The binder covers a largely β-stranded surface of a Bradyrhizobium single-stranded DNA-binding protein, running from the target's N-terminal strand across a patch of aromatic and acidic side chains to a strand near its C terminus. The binder, a 74-residue miniprotein, pairs a strand with each edge and lays its first helix between them. Nothing here is measured: all structures and effects on binding are computed.

Target sequence: MSIEAAFFGTLGRDAECKTSGAGKNYLRLNVRVGDGKDQQWITVAVFDDDALARADKMTKGARVYTEGRLSVSEWTGTDGAKRLGLSVMASHCRLAHIGRLKRDLDALAGRSF

Starting binder sequence: DRKFKIYAPEIILVLDENGRIKLFRVGPGEYEIEFEERDDMRRYYDFLKRHKDAVAKNPELREALEELERILSQ

Computed backbone of the complex, before any changes:
Amino acid sequence: MSIEAAFFGTLGRDAECKTSGAGKNYLRLNVRVGDGKDQQWITVAVFDDDALARADKMTKGARVYTEGRLSVSEWTGTDGAKRLGLSVMASHCRLAHIGRLKRDLDALAGRSF
Amino acid sequence: DRKFKIYAPEIILVLDENGRIKLFRVGPGEYEIEFEERDDMRRYYDFLKRHKDAVAKNPELREALEELERILSQ
């Protein structure tokens, strides 16, 4: 089964440069998607040469657009709860700004009637 | 303005199983997204276009695709 994913997220730690068994360099990222209790962590492996060239900007708190193939597994947390383990082999990952929710911006702009 | 801004959901998951989306998470709404470069915006647009049947079923994604077509045609 093949799952494509596209998401905007925030790095939880600095990117790590790694080498695969085939000798290709890649970045490993821990990407947070969402906020608070709705947040989801996705582990990302990026083989994109442009992302590798910008690795020094892929630091904790950096915001990225990621596109790739998603793998899903189930695991049990230390509290006994079942959780999804999400990992992505990314064909593309670049810096992007994730701003405010549209409804929050509309509320600020729209004031009451 | 030189900024490449759209409103987009946080995450899109697309399954290739009979056209069904098996796991889909969008977050609490649409976020303002600002791409650094036009090519990055084009990658997102191309992703949506590849999956236009699934996109058509979601008003937020359909609107994002339409906005991207308008911006990228300029």
């Amino acid at each position: 089964m093949s799952i494509e994913a596209a998401f905007f997220g925030t790095l939880g730690r600095d990117a790590e440069c790694k080498t695969s068994g085939a000798g290709k360099n890649y970045l490993r990222l821990n990407v947070r998607v969402g906020d608070g209790k709705d947040q989801q962590w996705i582990t990302v492996a990026v083989f994109d040469d442009d992302a590798l060239a910008r690795a020094d900007k892929m630091t904790k708190g950096a915001r990225v657009y990621t596109e790739g193939r998603l793998s899903v597994s189930e695991w049990t947390g230390t509290d006994g709860a079942k959780r999804l383990g999400l990992s992505v082999m990314a064909s593309h990952c670049r810096l992007a700004h994730i701003g405010r929710l549209k409804r929050d911006l509309d509320a600020l702009a729209g004031r009451s009637f | 303005d030189r900024k490449f801004k759209i409103y987009a959901p946080e995450i899109i998951l697309v399954l290739d199983e009979n056209g069904r989306i098996k796991l889909f998470r969008v977050g609490p709404g649409e976020y303002e997204i600002e791409f650094e470069e036009r090519d990055d915006m084009r990658r997102y647009y191309d992703f949506l276009k590849r999956h236009k049947d699934a996109v058509a079923k979601n008003p937020e994604l359909r609107e994002a695709l339409e906005e991207l077509e308008r911006i990228l045609s300029q």

Each trial mutates the reference, the best binder so far.

## Trial 1: Y31E, R50Y

Binder Tyr31 packs against target Ile98 and Leu101, while binder Arg50 forms salt bridges with target Glu4 and Glu67. The Y31E/R50Y variant is predicted to underperform the reference. Glu31 finds no lasting partner and Tyr50 only grazes Glu4. Losing either the nonpolar packing or the charge pairing could be responsible.

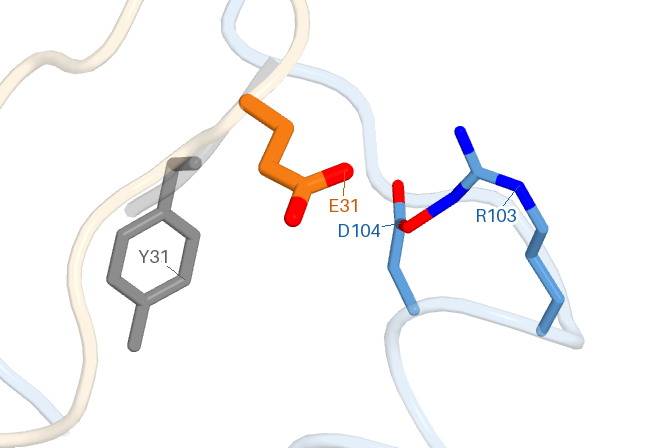
Y31E near target Arg103 and Asp104, with the old binder overlaid on the new pose (old side chain gray, new orange, target residues blue). Each close-up shows one of several predicted models, with close polar atoms joined by dashes; the text goes by what most predictions agree on, which may be fewer bonds.

## Trial 2: E32Y, E34N, F35I, E37D

Binder Glu32 and Glu34 pair through their backbones with target Gly99, Arg100 and His97. Binder Phe35 lies against target Phe8 and Tyr65, and binder Glu37 brushes target Arg54. These mutations should make binding much weaker. No reliable pose emerges, so disruption of strand pairing or aromatic packing is only a possibility.

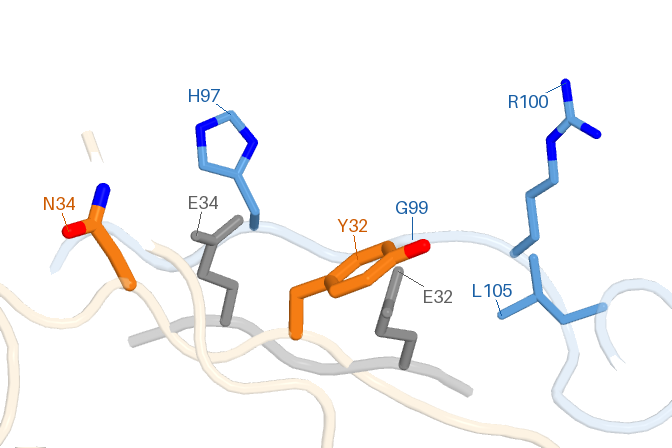
E32Y and E34N overlaid on the earlier pose, beside target His97, Gly99, Arg100 and Leu105.

## Trial 3: E10N, D40H

Binder Glu10 hydrogen-bonds to the backbone of target Phe8 and Gly34 and touches Val33; binder Asp40 forms a salt bridge with target Arg94. This pair helps predicted binding and enters the reference. Asn10 packs on Phe8 and bonds to its backbone, while His40 rests against Arg94 without the salt bridge. Neutral side chains may fit better here, though neither mutation can be credited alone.

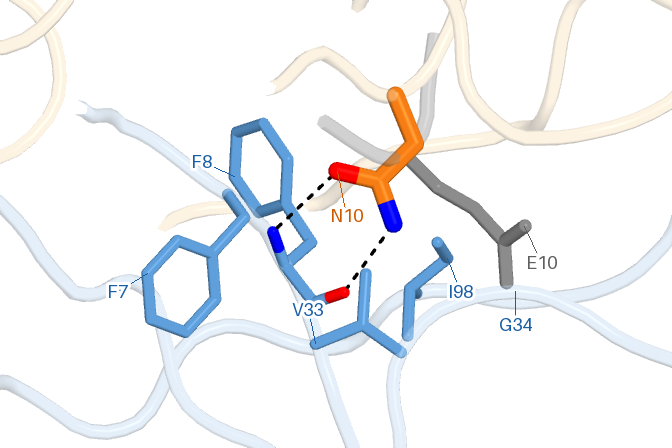
E10N among target Phe7, Phe8, Val33, Gly34 and Ile98.

## Trial 4: Y44L

Binder Tyr44, on the first helix, packs against target Phe8 and Tyr65. Y44L likely makes the binder much looser than the reference, and the complex has no dependable pose. Leucine is hydrophobic but presumably cannot replace a flat ring against this aromatic patch.

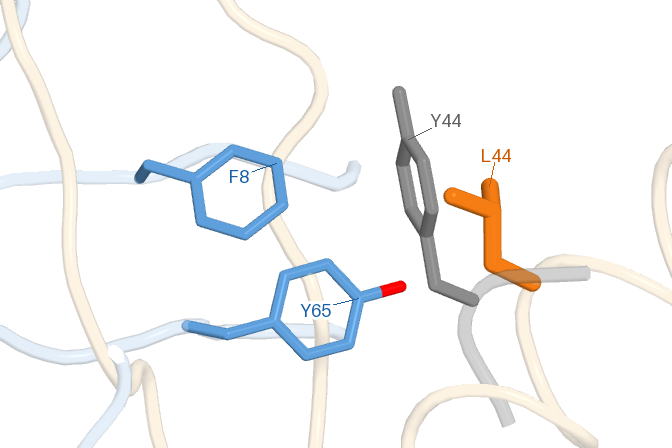
Y44L overlaid on the earlier pose, beside target Phe8 and Tyr65.

## Trial 5: Y31R, Y44F

Binder Tyr31 now hydrogen-bonds to target Asp35 besides touching Ile98 and Leu101, and binder Tyr44 sits on target Phe8 and Tyr65. For this pair, computed binding holds about steady, and the reference stands. Phe44 preserves the ring contacts. Arg31 keeps the packing and gains a salt bridge to Asp35 and contacts with target Gly99 and Arg100, without evident net benefit.

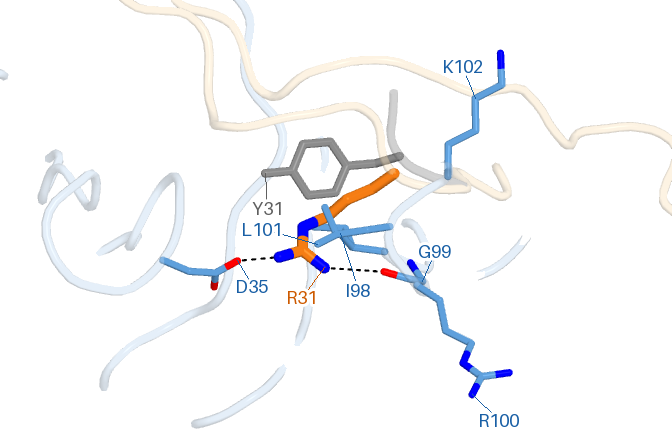
Y31R with target Asp35 and Ile98 through Lys102.

## Trial 6: N10Q, I11A, Y31R, R43V

Binder Asn10 engages target Phe8, binder Ile11 skims target Ala6 and Phe7, and binder Tyr31 meets target Asp35, Ile98 and Leu101. Binder Arg43 contacts target Ser91 and His92 and pairs with Glu67. The variant is predicted to fall far short of the reference and cannot be placed reliably. Arg31 was tolerated earlier, so suspicion falls on the other mutations.

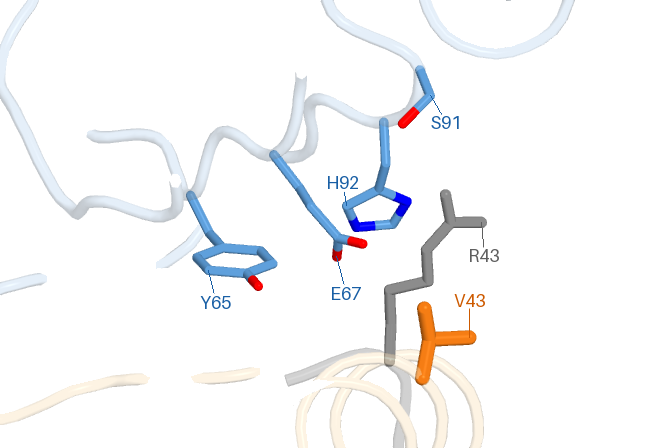
R43V overlaid on the earlier pose, beside target Tyr65, Glu67, Ser91 and His92.

## Trial 7: Y7F, G29P

Binder Tyr7 packs on target Lys102, and binder Gly29, in a loop, lies just within reach of target Leu101 and Arg103. These mutations should weaken binding greatly. Phe7 touches Lys102 and Leu105 and Pro29 stays peripheral, but binder Pro28 leaves Leu101. Proline may strain the loop; the contacts alone do not explain so large a loss.

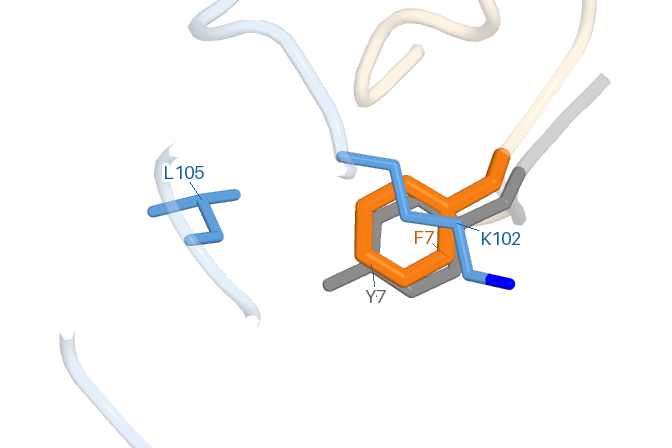
Y7F beside target Lys102 and Leu105.

## Trial 8: E36Y, F47K

Binder Glu36 rests on target Leu95, while binder Phe47 covers target Glu4, Ala5, Ala6 and Glu67. The pair severely hurts predicted binding and leaves no trustworthy pose. Despite the nearby glutamates, lysine may be a poor replacement for a ring lying over small nonpolar residues, although Tyr36 could also contribute.

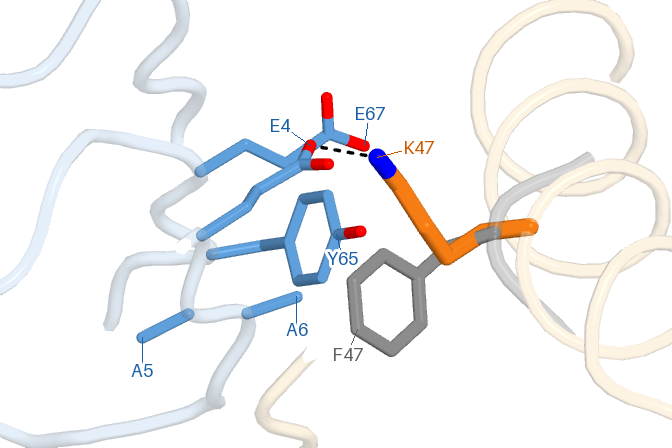
F47K with target Glu4, Ala5, Ala6, Tyr65 and Glu67.

## Trial 9: D16M, Y31R, M41L, R43I

Binder Asp16 and Met41 have no stable target contacts. Binder Tyr31 meets target Asp35, Ile98 and Leu101, and binder Arg43 meets target Glu67, Ser91 and His92. Together the mutations likely make a tighter binder, which becomes the reference.

Met16 pairs its backbone with target Ser2, Arg31 forms a salt bridge with Asp35, and Ile43 packs against target Tyr65, His92 and Arg94. Leu41 makes no steady contact. Longer strand pairing and nonpolar packing may outweigh the lost Arg43 salt bridge, but the contributions cannot be separated.

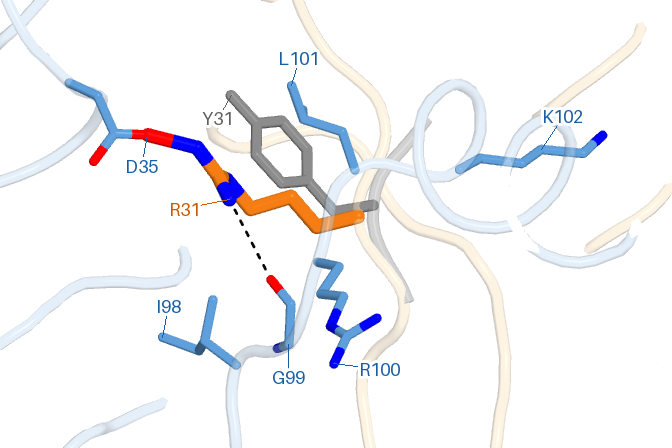
Y31R beside target Asp35 and Ile98 through Lys102.

## Trial 10: Y7L, L15E

Binder Tyr7 leans on target Lys102, and binder Leu15 on target Met1 and Ile3. For this variant, modelled binding is far lower. Leu7 scarcely reaches Lys102, while Glu15 keeps its neighbours but sets a charge against their nonpolar side chains. Either change could be costly.

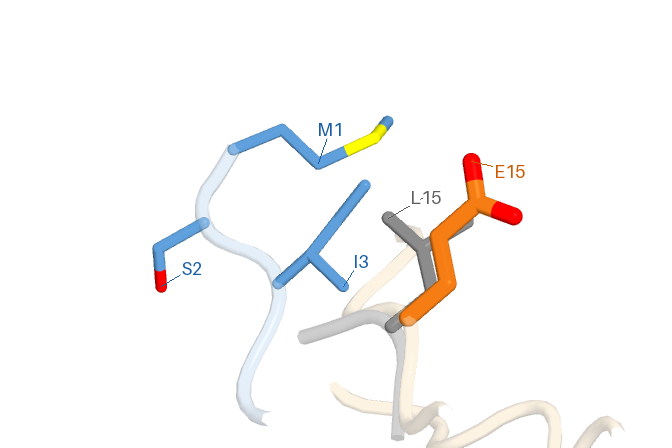
L15E beside target Met1, Ser2 and Ile3.

## Trial 11: Y44F

Binder Tyr44 still lies against target Phe8 and Tyr65. The Y44F variant is predicted to outperform the reference and replaces it. Phe44 keeps the same partners; elsewhere, binder Ile11 reaches target Val33 and binder His40 bonds to the backbone of target Leu95. Given the leucine result, the site seems to need the ring but not the hydroxyl. Trial 5 showed no gain, so the benefit may depend on the surrounding sequence.

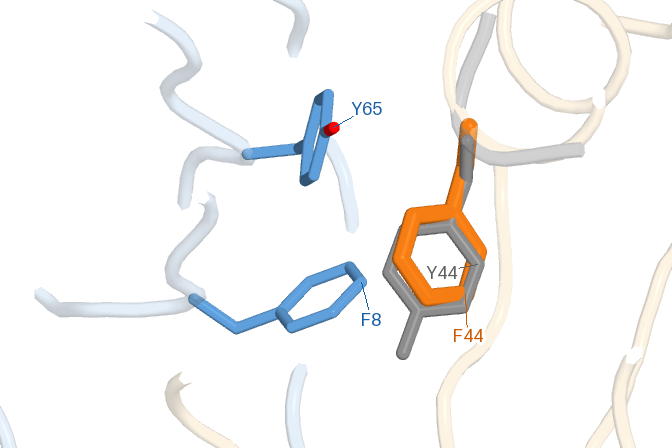
Y44F against target Phe8 and Tyr65.

## Trial 12: Y7F, I11A

Binder Tyr7 contacts target Lys102, and binder Ile11 packs on target Phe7 and Val33. This pair should make binding weaker. The new phenylalanine adds target Leu105, but Ala11 only grazes target Ala6 and Phe7. Alanine is probably too small for this hydrophobic site, though Y7F may share the blame.

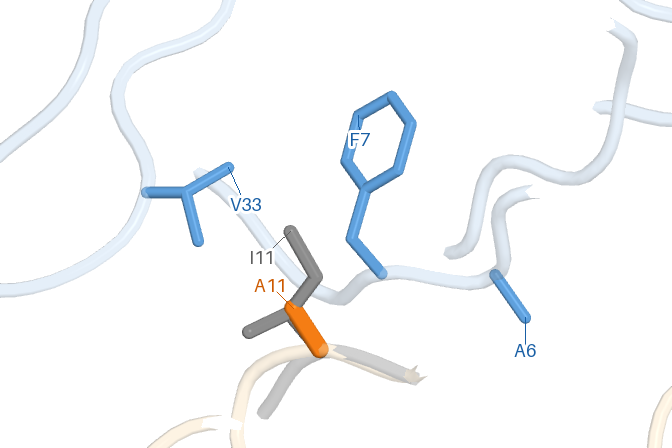
I11A near target Ala6, Phe7 and Val33.

## Trial 13: I11T, L13H, E17S, E36L

Binder Ile11 packs on target Phe7 and Val33, binder Leu13 on target Ala5, and binder Glu36 on target Leu95; binder Glu17 brushes target Met1. The set badly hurts predicted binding, and no credible pose remains. Polar replacements along the hydrophobic face of the binder's second strand are a plausible cause.

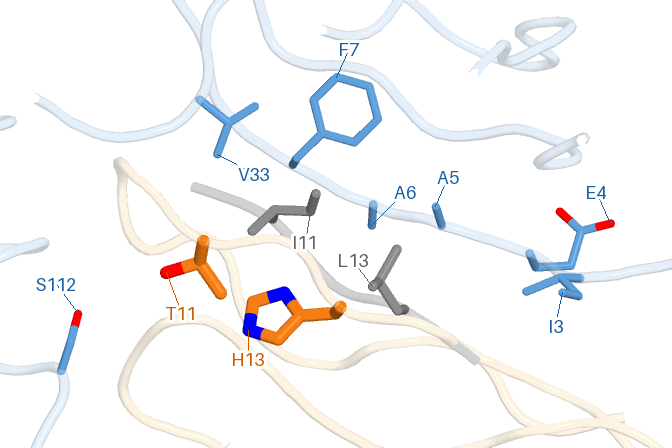
I11T and L13H with target Ile3 through Phe7, Val33 and Ser112.

## Trial 14: Y7F

Binder Tyr7, which packs on target Lys102, here loses only its hydroxyl. Y7F likely makes the binder looser. Phe7 retains Lys102 and adds target Leu105, so the contacts do not explain the decline. This mutation may account for part of the losses in trials 7 and 12.

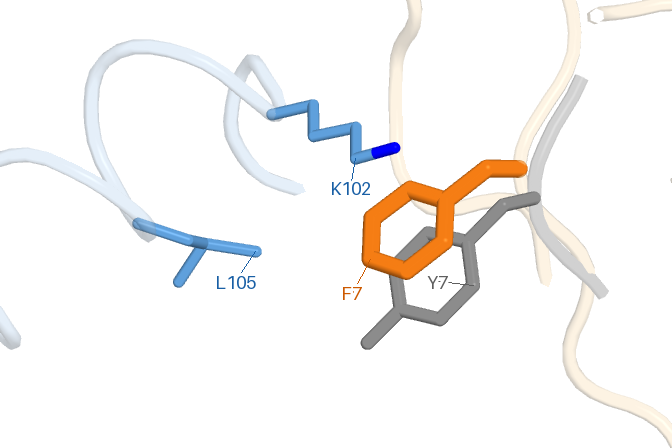
Y7F with target Lys102 and Leu105.

## Trial 15: G27V, E30V

Binder Gly27 has no lasting target contact, whereas binder Glu30 holds target Lys102 through backbone pairing, packing and a salt bridge. For this pair, computed binding is lower. Val30 keeps everything but the salt bridge, and Val27 finds no partner. The missing charge or a stiffer loop could explain the result.

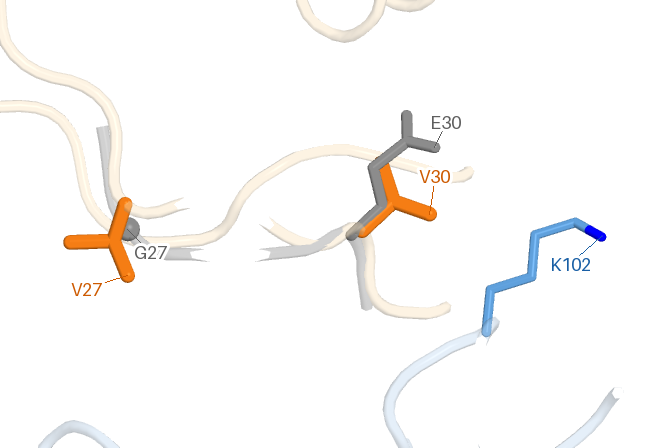
E30V and G27V, shown with target Lys102.

## Trial 16: Y7F, E69R

Binder Tyr7 rests on target Lys102; binder Glu69, on the second helix, has no steady target contact. The variant is predicted to underperform the reference. Phe7 again touches Lys102 and Leu105, and Arg69 stays unengaged. Y7F alone could account for this outcome.

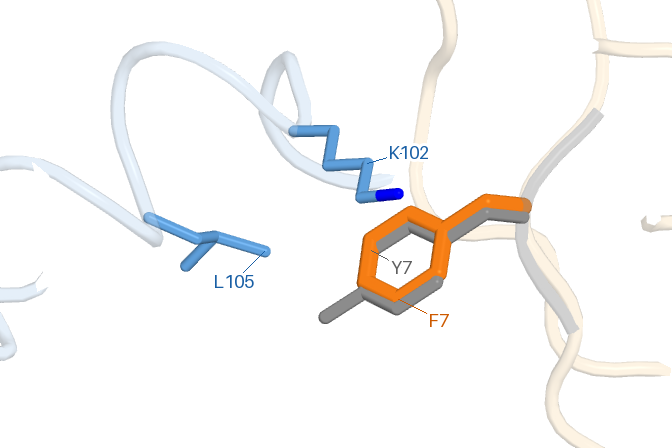
Y7F next to target Lys102 and Leu105.

## Trial 17: I43G

Binder Ile43 packs against target Tyr65 and His92. Introducing I43G should weaken binding. Gly43 loses that packing and only skims target Glu67. Removing the side chain probably leaves a gap, and glycine may also destabilize the helix.

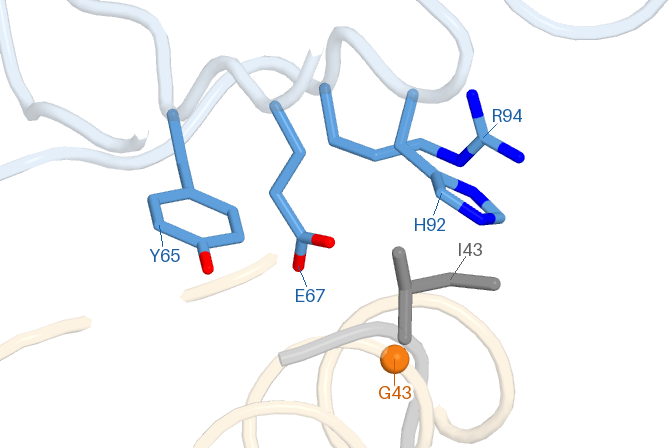
I43G near target Tyr65, Glu67, His92 and Arg94.

## Trial 18: R31Q, E36S

Binder Arg31 forms a salt bridge with target Asp35 and packs on Ile98, Arg100 and Leu101; binder Glu36 touches target Leu95. These mutations sharply reduce predicted binding. Gln31 retains Ile98 and Leu101 but loses Asp35 and Arg100, and Ser36 loses Leu95. Both shorter side chains give up contacts, so either may be responsible.

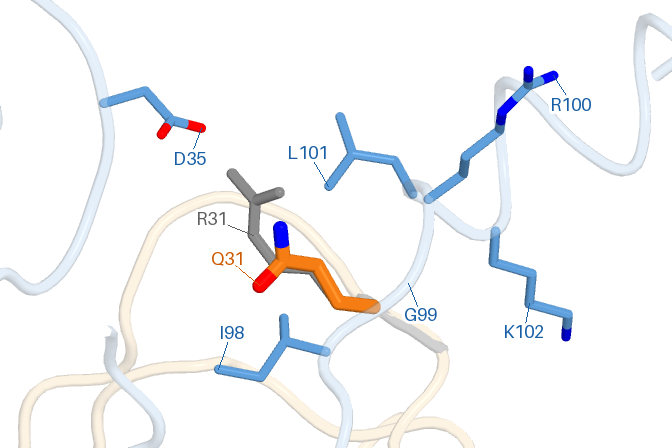
R31Q with target Asp35 and Ile98 through Lys102.

## What the predictions favor

The best design is the reference from trial 11, carrying E10N, D16M, Y31R, D40H, M41L, R43I and Y44F. It is predicted to bind far better than the starting binder, with a confidently modelled interface.

Final binder sequence: DRKFKIYAPNIILVLMENGRIKLFRVGPGEREIEFEERDHLRIFYDFLKRHKDAVAKNPELREALEELERILSQ

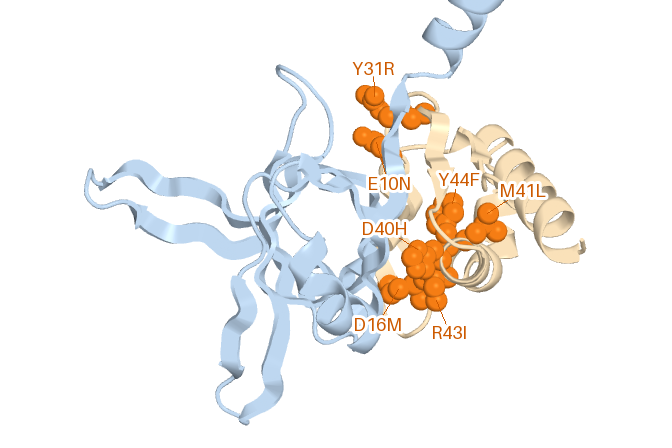
The final complex, with the target pale blue, the binder pale orange and side chains that differ from the start as orange spheres.

The predictions favor backbone pairing along both edges of the site: binder positions 10 to 16 with target Ser2 to Phe8, and binder positions 30 to 34 with target His97 to Lys102. Hydrophobic side chains at binder positions 11, 13 and 15 suit the N-terminal edge. In the centre, the preferred binder has phenylalanines at 35 and 44 against target Phe8 and Tyr65, another at 47 over target Ala6, and isoleucine at 43 against target Tyr65 and His92.

Around this core, it pairs binder Arg31 with target Asp35, binder Glu30 with target Lys102, and binder Arg50 with target Glu4 and Glu67. It also keeps binder Tyr7, Asn10, Glu36 and His40. Most of these preferences rest on combined mutations. Single mutations argue most directly against leucine at 44, glycine at 43 and phenylalanine at 7, while the combinations caution against polar or charged replacements for the hydrophobic contacts.